The binder covers a surface made of a helix, strands and adjoining loops on a DUF1659 domain-containing protein from Lentilactobacillus. The binder is a nanobody (VHH) of 124 residues, numbered sequentially rather than by an antibody scheme. All structures and effects described here come from computation, not from experiment.

Target sequence: MSNRAWMKSNVTYTFVGEGHEKGVKHSFAHIAQNVSADQIVDFAGVLKELTGDRVIDATIATTDHVGVE

Starting nanobody: QVQLVESGGGLVQAGDSLRVSCAGSGFTSPPRIMGWFRQAPGKEREFVASIFDDGDTKYADSVRGRFTISRDNAESMMYLQMNSLKPEDTAVYYCAAIALVRGPSGGPIYGLYWGQGTQVTVSS

Predicted complex (target, then binder):
Amino acid sequence: MSNRAWMKSNVTYTFVGEGHEKGVKHSFAHIAQNVSADQIVDFAGVLKELTGDRVIDATIATTDHVGVE
Amino acid sequence: QVQLVESGGGLVQAGDSLRVSCAGSGFTSPPRIMGWFRQAPGKEREFVASIFDDGDTKYADSVRGRFTISRDNAESMMYLQMNSLKPEDTAVYYCAAIALVRGPSGGPIYGLYWGQGTQVTVSS
Repeated sequence: MSNRAWMKSNVTYTFVGEGHEKGVKHSFAHIAQNVSADQIVDFAGVLKELTGDRVIDATIATTDHVGVE
Repeated sequence: QVQLVESGGGLVQAGDSLRVSCAGSGFTSPPRIMGWFRQAPGKEREFVASIFDDGDTKYADSVRGRFTISRDNAESMMYLQMNSLKPEDTAVYYCAAIALVRGPSGGPIYGLYWGQGTQVTVSS
């Protein structure tokens, strides 16, 4: 039995382009626990199309809950 | 379900202004990103402008300084104010959004949604 359980995941993408030369970061909450790298890359493609920027980086942050008793 | 409906298109003369609107429904929360695209006859659809829910915007070079994108998150509306219109701005204008919806398994999932378009015609 595990005292550690997934709570949430967020993905942060870095957008670069005219007006965003140093990069702008936007985070997307409610990412599925089992998200794959391919899914993150596919979504980056959608973001590039919709925003007109390049997407040069993606980072995922996962939060778990740990029961201490 | 999710719907995006554009309005406000029409026939205007070069130098005129026109405002197009996009009304959204069916989202669980305001779209993270909304945008305008356009497609002229015989051309591929092209990016016009985008806006995040925090107000961060981007414009295509061809419209920068003439067009202004804005949104009203509470009313699920997005607008494109088009000033100093030129014949080359003639196109069908589409709105698009990336937003959370309820997925097949019941949890939230991001989706890309498109409207049906509104015609803008600029005569010389």

At the start, the nanobody's CDR1 lies against target S27, F28, L50 and T51. CDR2 meets target F15, E18, H20, H26, T51 and D53, while CDR3 covers target F28 through I31 and the helix residues F43, V46 and L50. Framework residues F37 and F47 rest on the end of that helix. Each variant carries one nanobody mutation and is compared with the parent sequence, meaning the best design up to that point.

The I33L mutant, in CDR1, looks like an improvement in predicted binding. Isoleucine touches target F28, L50 and T51, whereas leucine keeps only the latter two. Nanobody I98 and L112 also lose contact with target V46, so added contact does not explain the gain. Leucine's branching may simply fit this nonpolar spot better. I33L enters the parent sequence.

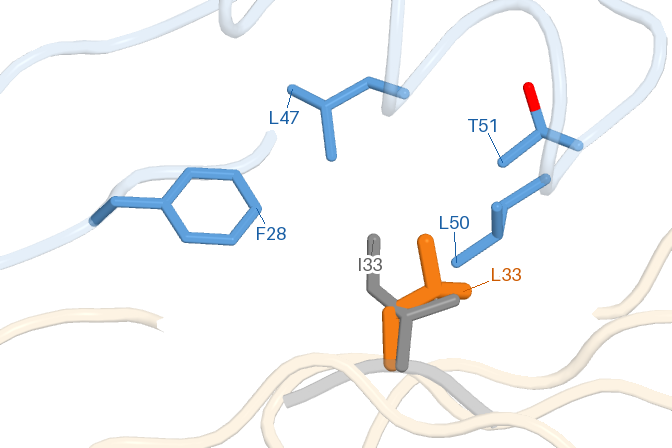
I33L beside target F28, L47, L50 and T51, with the old side chain in gray, the new one in orange and target residues in blue. Only one of the repeated predictions is pictured each time, with dashes for its possible hydrogen bonds; the discussion ignores those that don't recur across predictions.

After F52L, in CDR2, the predicted affinity is much lower. The phenylalanine lies against target F15, H26 and T51, and with leucine the complex has no reliable modelled arrangement. A broad, flat ring probably suits the two target rings in a way that a smaller aliphatic group cannot.

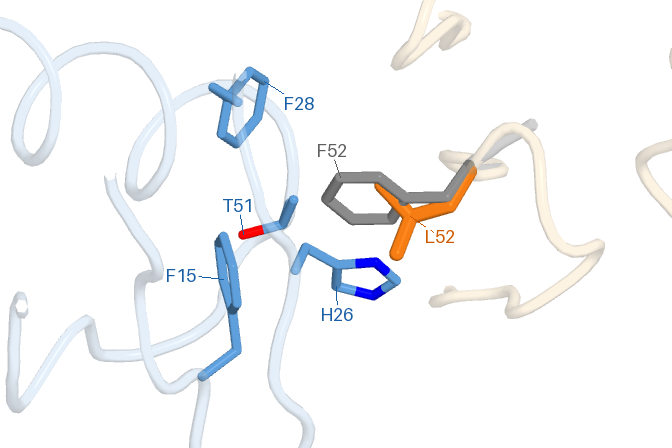
F52L overlaid on the earlier design's pose, with target F15, H26, F28 and T51.

Variant D56H, also in CDR2, is predicted to be strongly affinity-lowering. Aspartate hydrogen-bonds to target H20 and H26 and sits against both, while histidine only grazes them. A compact carboxylate appears to be a better partner for these histidines than another imidazole ring.

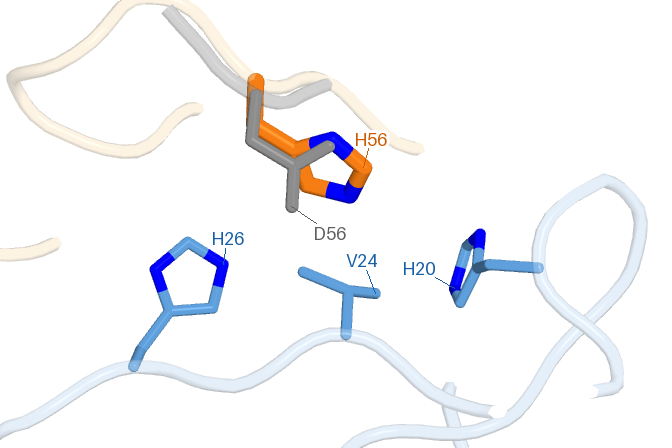
D56H with target H20, V24 and H26.

In the model, Y110M is a large loss for binding. This CDR3 tyrosine contacts target F28, A29, I31 and F43 and hydrogen-bonds to the A29 backbone. Methionine retains only the two phenylalanine contacts, which suggests that a flexible nonpolar chain cannot cover the site as tyrosine does.

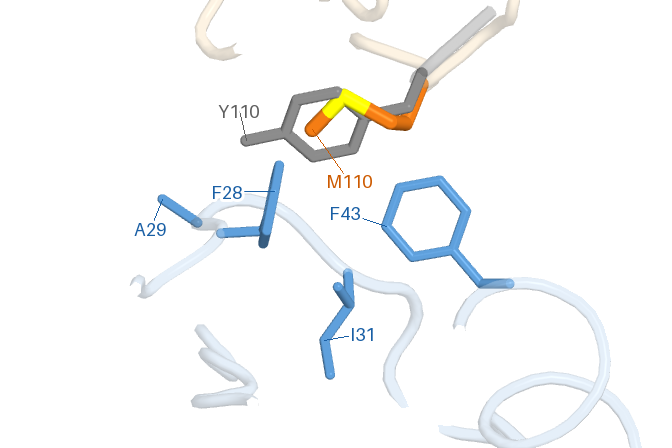
Y110M with target F28, A29, I31 and F43.

The L112E mutant, in CDR3, looks computationally like a wash. Leucine rests on target L50, whereas glutamate touches target V46 and brings its negative charge near target E49. The position seems tolerant despite the like charges, and the parent sequence keeps leucine.

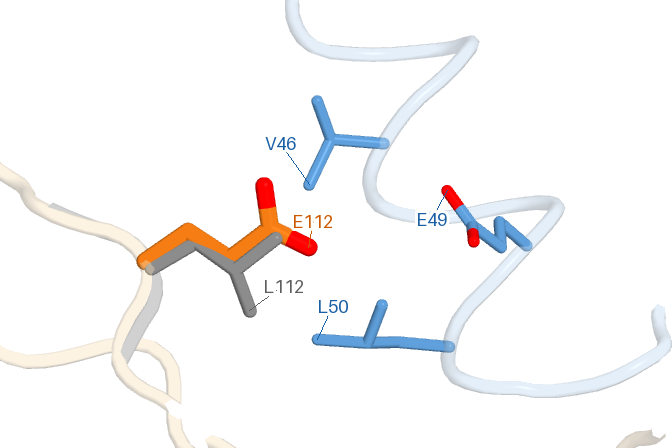
L112E with target V46, E49 and L50.

After D54Y, in CDR2, the computed affinity falls sharply. The aspartate only brushes target H26, yet the tyrosine variant cannot be placed on the target with confidence. So slight a contact does not explain the result, and the aspartate may instead support the shape of its own loop.

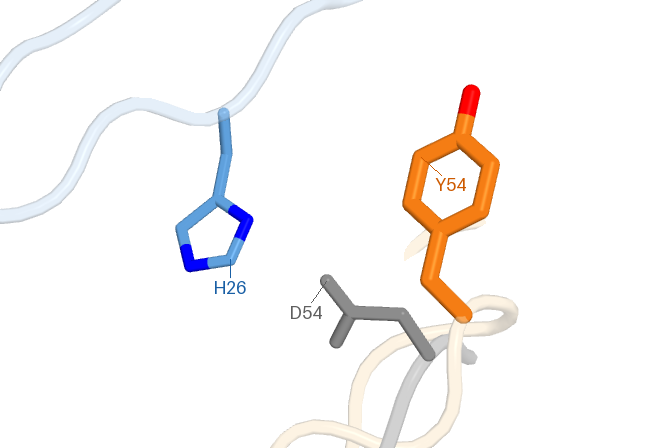
D54Y with target H26.

Variant L100F, in CDR3, is classed as affinity-lowering by the prediction. Both side chains lie against target H30, so the larger ring finds no new partner. Nanobody I98 and L112 regain contact with target V46, and the contacts offer no clear reason for the decline.

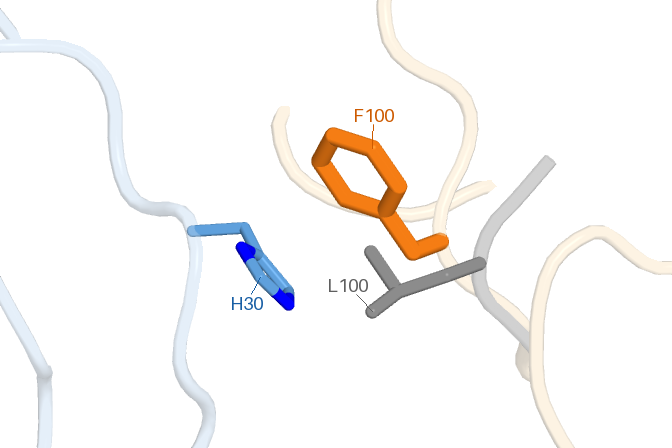
L100F with target H30.

R32K, in CDR1, is a predicted gain for binding. Like arginine, lysine hydrogen-bonds to the backbone of target S27 and lies against target F28. Elsewhere, nanobody Y110 loses its contact with target F43. The slimmer cation may sit more comfortably here, though the contacts do not show why. R32K joins I33L in the parent sequence.

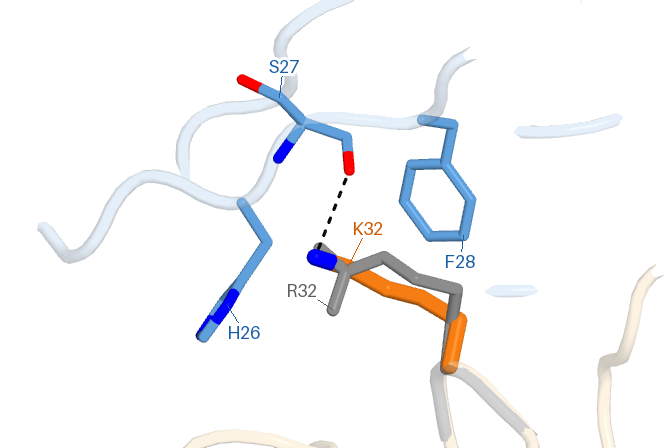
R32K with target H26, S27 and F28.

The D54L mutant looks like a long step backward in the model. Aspartate's faint contact with target H26 gives way to a leucine with no consistent target partner. As with tyrosine, the cost may come from putting a larger, more hydrophobic residue into the CDR2 loop.

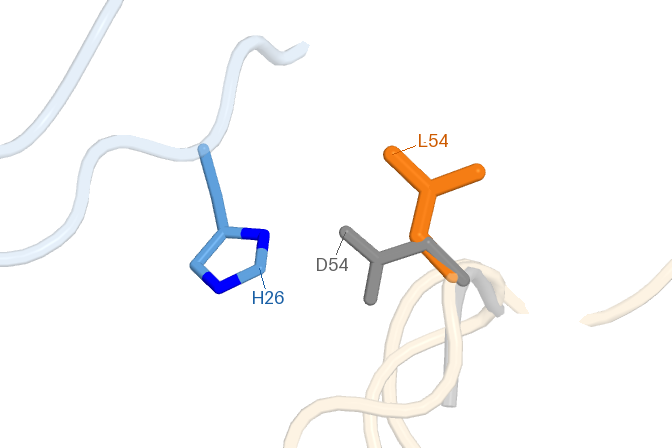
D54L with target H26.

After L33R, the expected affinity is far lower. Leucine sits on target L50 and T51, while arginine leaves the binding arrangement uncertain. A site that accepts isoleucine and leucine probably has neither room nor a polar partner for a long, charged side chain.

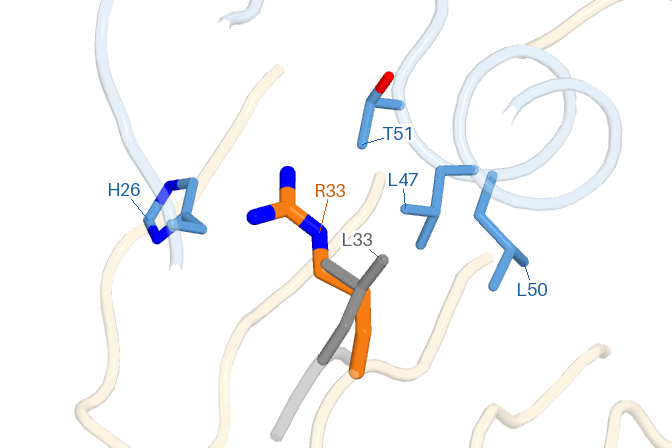
L33R with target H26, L47, L50 and T51.

Variant Y110T is computed to be strongly affinity-lowering. Threonine preserves the hydrogen bond to the target A29 backbone but gives up tyrosine's packing against target F28, A29 and I31. The bond alone is apparently not enough without a large side chain filling the site.

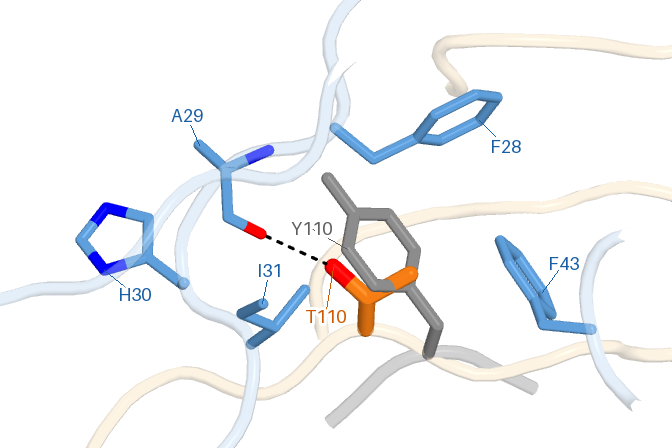
Y110T with target F28, A29, H30, I31 and F43.

According to the prediction, Y110I is a major loss for binding. Isoleucine touches target F28 and F43 but lacks tyrosine's contacts with target A29 and I31, including the hydrogen bond. Together with methionine and threonine, this suggests that the site needs both broad packing and the polar link.

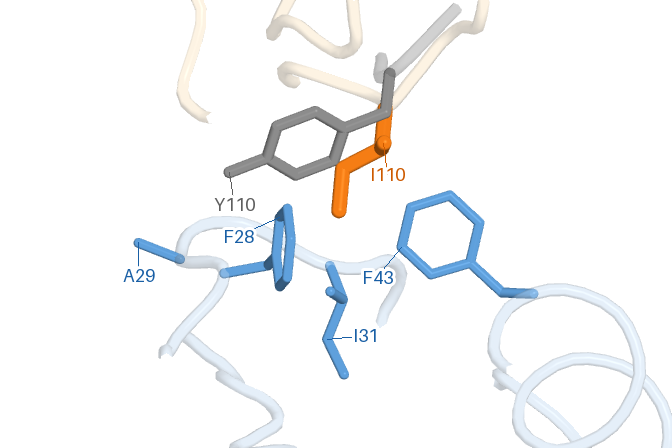
Y110I with target F28, A29, I31 and F43.

The S50Y mutant, in CDR2, looks like a severe setback for modelled binding. Serine only skims target L50 and T51, whereas tyrosine lies on T51 and hydrogen-bonds to target H20 and D53. However, nanobody F37 loses target E49, and nanobody F47 loses target L50 and T51. The ring seems to make its contacts by pushing the framework off the helix.

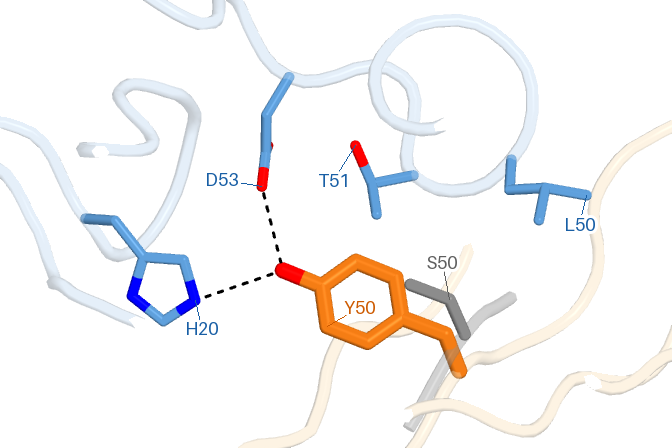
S50Y with target H20, L50, T51 and D53.

After F52L, now in the parent sequence that includes R32K, the predicted affinity is again much lower. No dependable binding arrangement emerges once the ring against target F15, H26 and T51 is gone. The lysine in CDR1 evidently does not compensate.

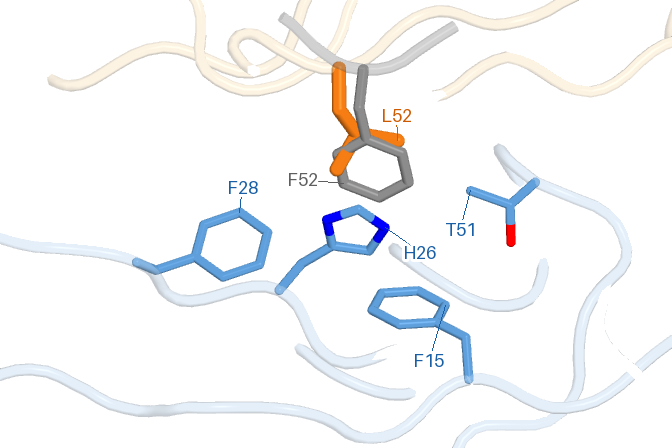
F52L with target F15, H26, F28 and T51.

Variant K58R, in CDR2, is predicted to be affinity-enhancing. Both residues form a salt bridge with target D53 and lie against it and target H20. Arginine gives up lysine's contact with target E18 and its bond to the target G52 backbone, but hydrogen-bonds to H20 and reaches target T51. Nearby, nanobody S50 gains a bond to the target L50 backbone, while nanobody D56 loses its bond to H20 and nanobody R64 its salt bridge with E18. The broad guanidinium group probably links H20 and D53 better than lysine's single amine. K58R is carried into the parent sequence.

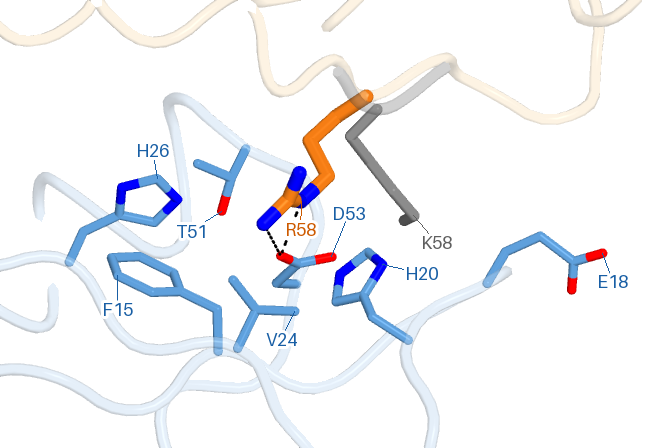
K58R with target F15, E18, H20, H26, T51 and D53.

F52E is a heavy loss for computed binding. With glutamate replacing the ring that meets target F15, H26 and T51, the model finds no convincing placement. Leucine fares similarly, so the missing aromatic surface is the likely common cause, and burying a charge may add to the cost.

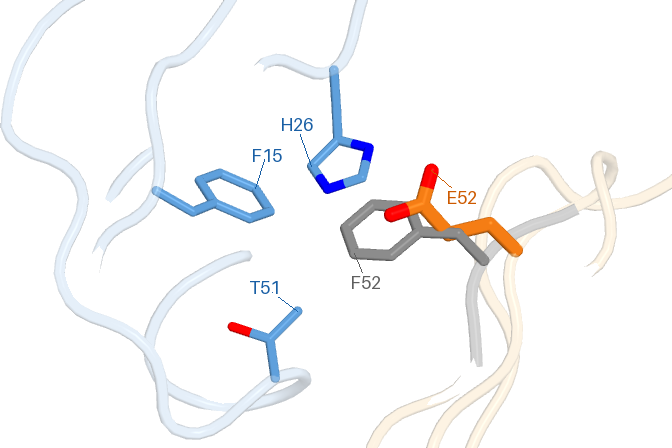
F52E with target F15, H26 and T51.

The S29G mutant, in CDR1, looks neutral for predicted binding. Neither serine nor glycine makes lasting contact with the target, which is consistent with so little effect. The parent sequence retains serine.

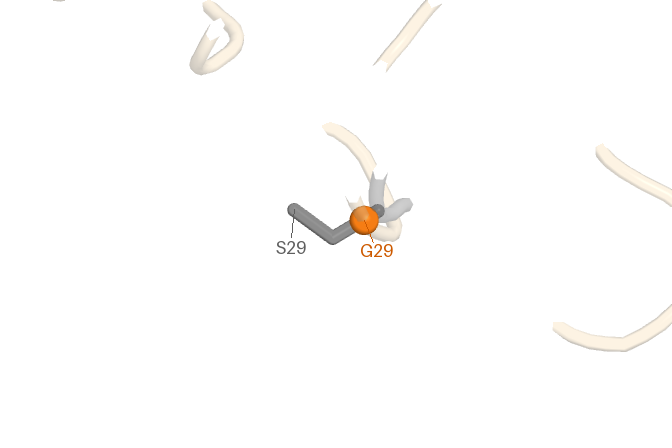
S29G, with no target residue near enough to be drawn.

After D56N, the modelled affinity is lower. Asparagine still rests on target H26 but loses aspartate's hydrogen bond to it. Since the two side chains are nearly the same size, the carboxylate itself appears to matter, which also fits the larger drop with histidine.

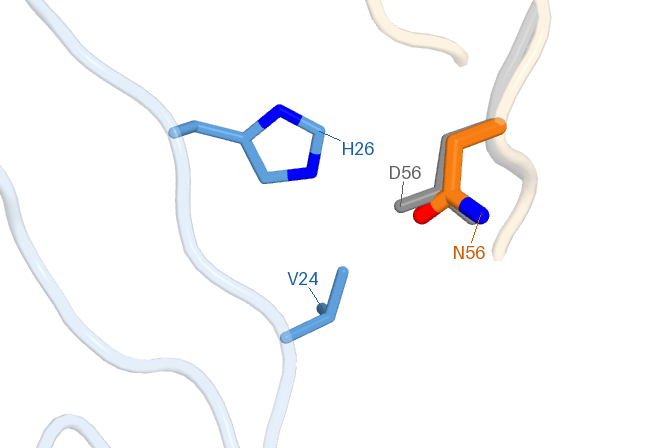
D56N with target V24 and H26.

Variant S50Y, this time alongside R58, is predicted to be strongly affinity-lowering. Tyrosine trades serine's bond to the target L50 backbone for bonds to target H20 and D53 and packing on target T51 and D53. Nanobody R58 loses its H20 bond and T51 packing, though it gains a bond to the T51 backbone, and nanobody F47 again loses target L50. Crowding of these neighbours probably outweighs the new contacts.

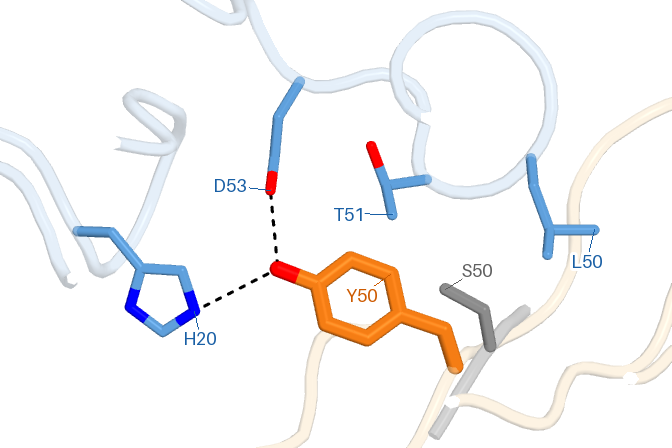
S50Y with target H20, L50, T51 and D53.

The best design overall combines R32K, I33L and K58R. It has a confidently modelled interface and is predicted to bind far better than the starting nanobody.

Final nanobody: QVQLVESGGGLVQAGDSLRVSCAGSGFTSPPKLMGWFRQAPGKEREFVASIFDDGDTRYADSVRGRFTISRDNAESMMYLQMNSLKPEDTAVYYCAAIALVRGPSGGPIYGLYWGQGTQVTVSS

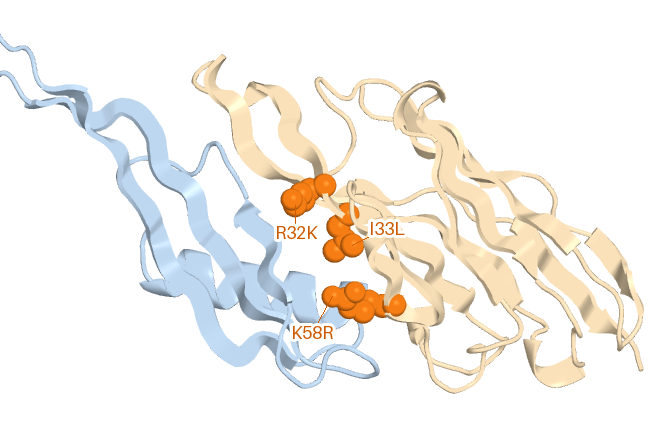
The whole final complex, with the target in pale blue, the nanobody in pale orange and the side chains that differ from the start as orange spheres.

Against this target, the predictions favor keeping two nanobody aromatics: F52 against target F15, H26 and T51, and Y110 against target F28, I31 and F43, with its bond to the target A29 backbone. They favor leucine at nanobody position 33 over target L50 and T51, and lysine at 32 beside target S27 and F28. The polar patch of target H20, H26 and D53 is best served by aspartate at 56 and arginine at 58, with a small serine at 50 leaving room for its neighbours. Nanobody F37, F47 and I98 also cover the target helix, although they are not varied here.

The predictions disfavor charge at nanobody positions 33 and 52, non-aromatic replacements at 52 and 110, and extra bulk at 50 and 100. They also disfavor large hydrophobic residues in place of D54, even though it hardly meets the target. Positions 29 and 112 tolerate the mutations tried. The predicted gains all come from conservative exchanges that keep a side chain's chemistry and adjust its shape.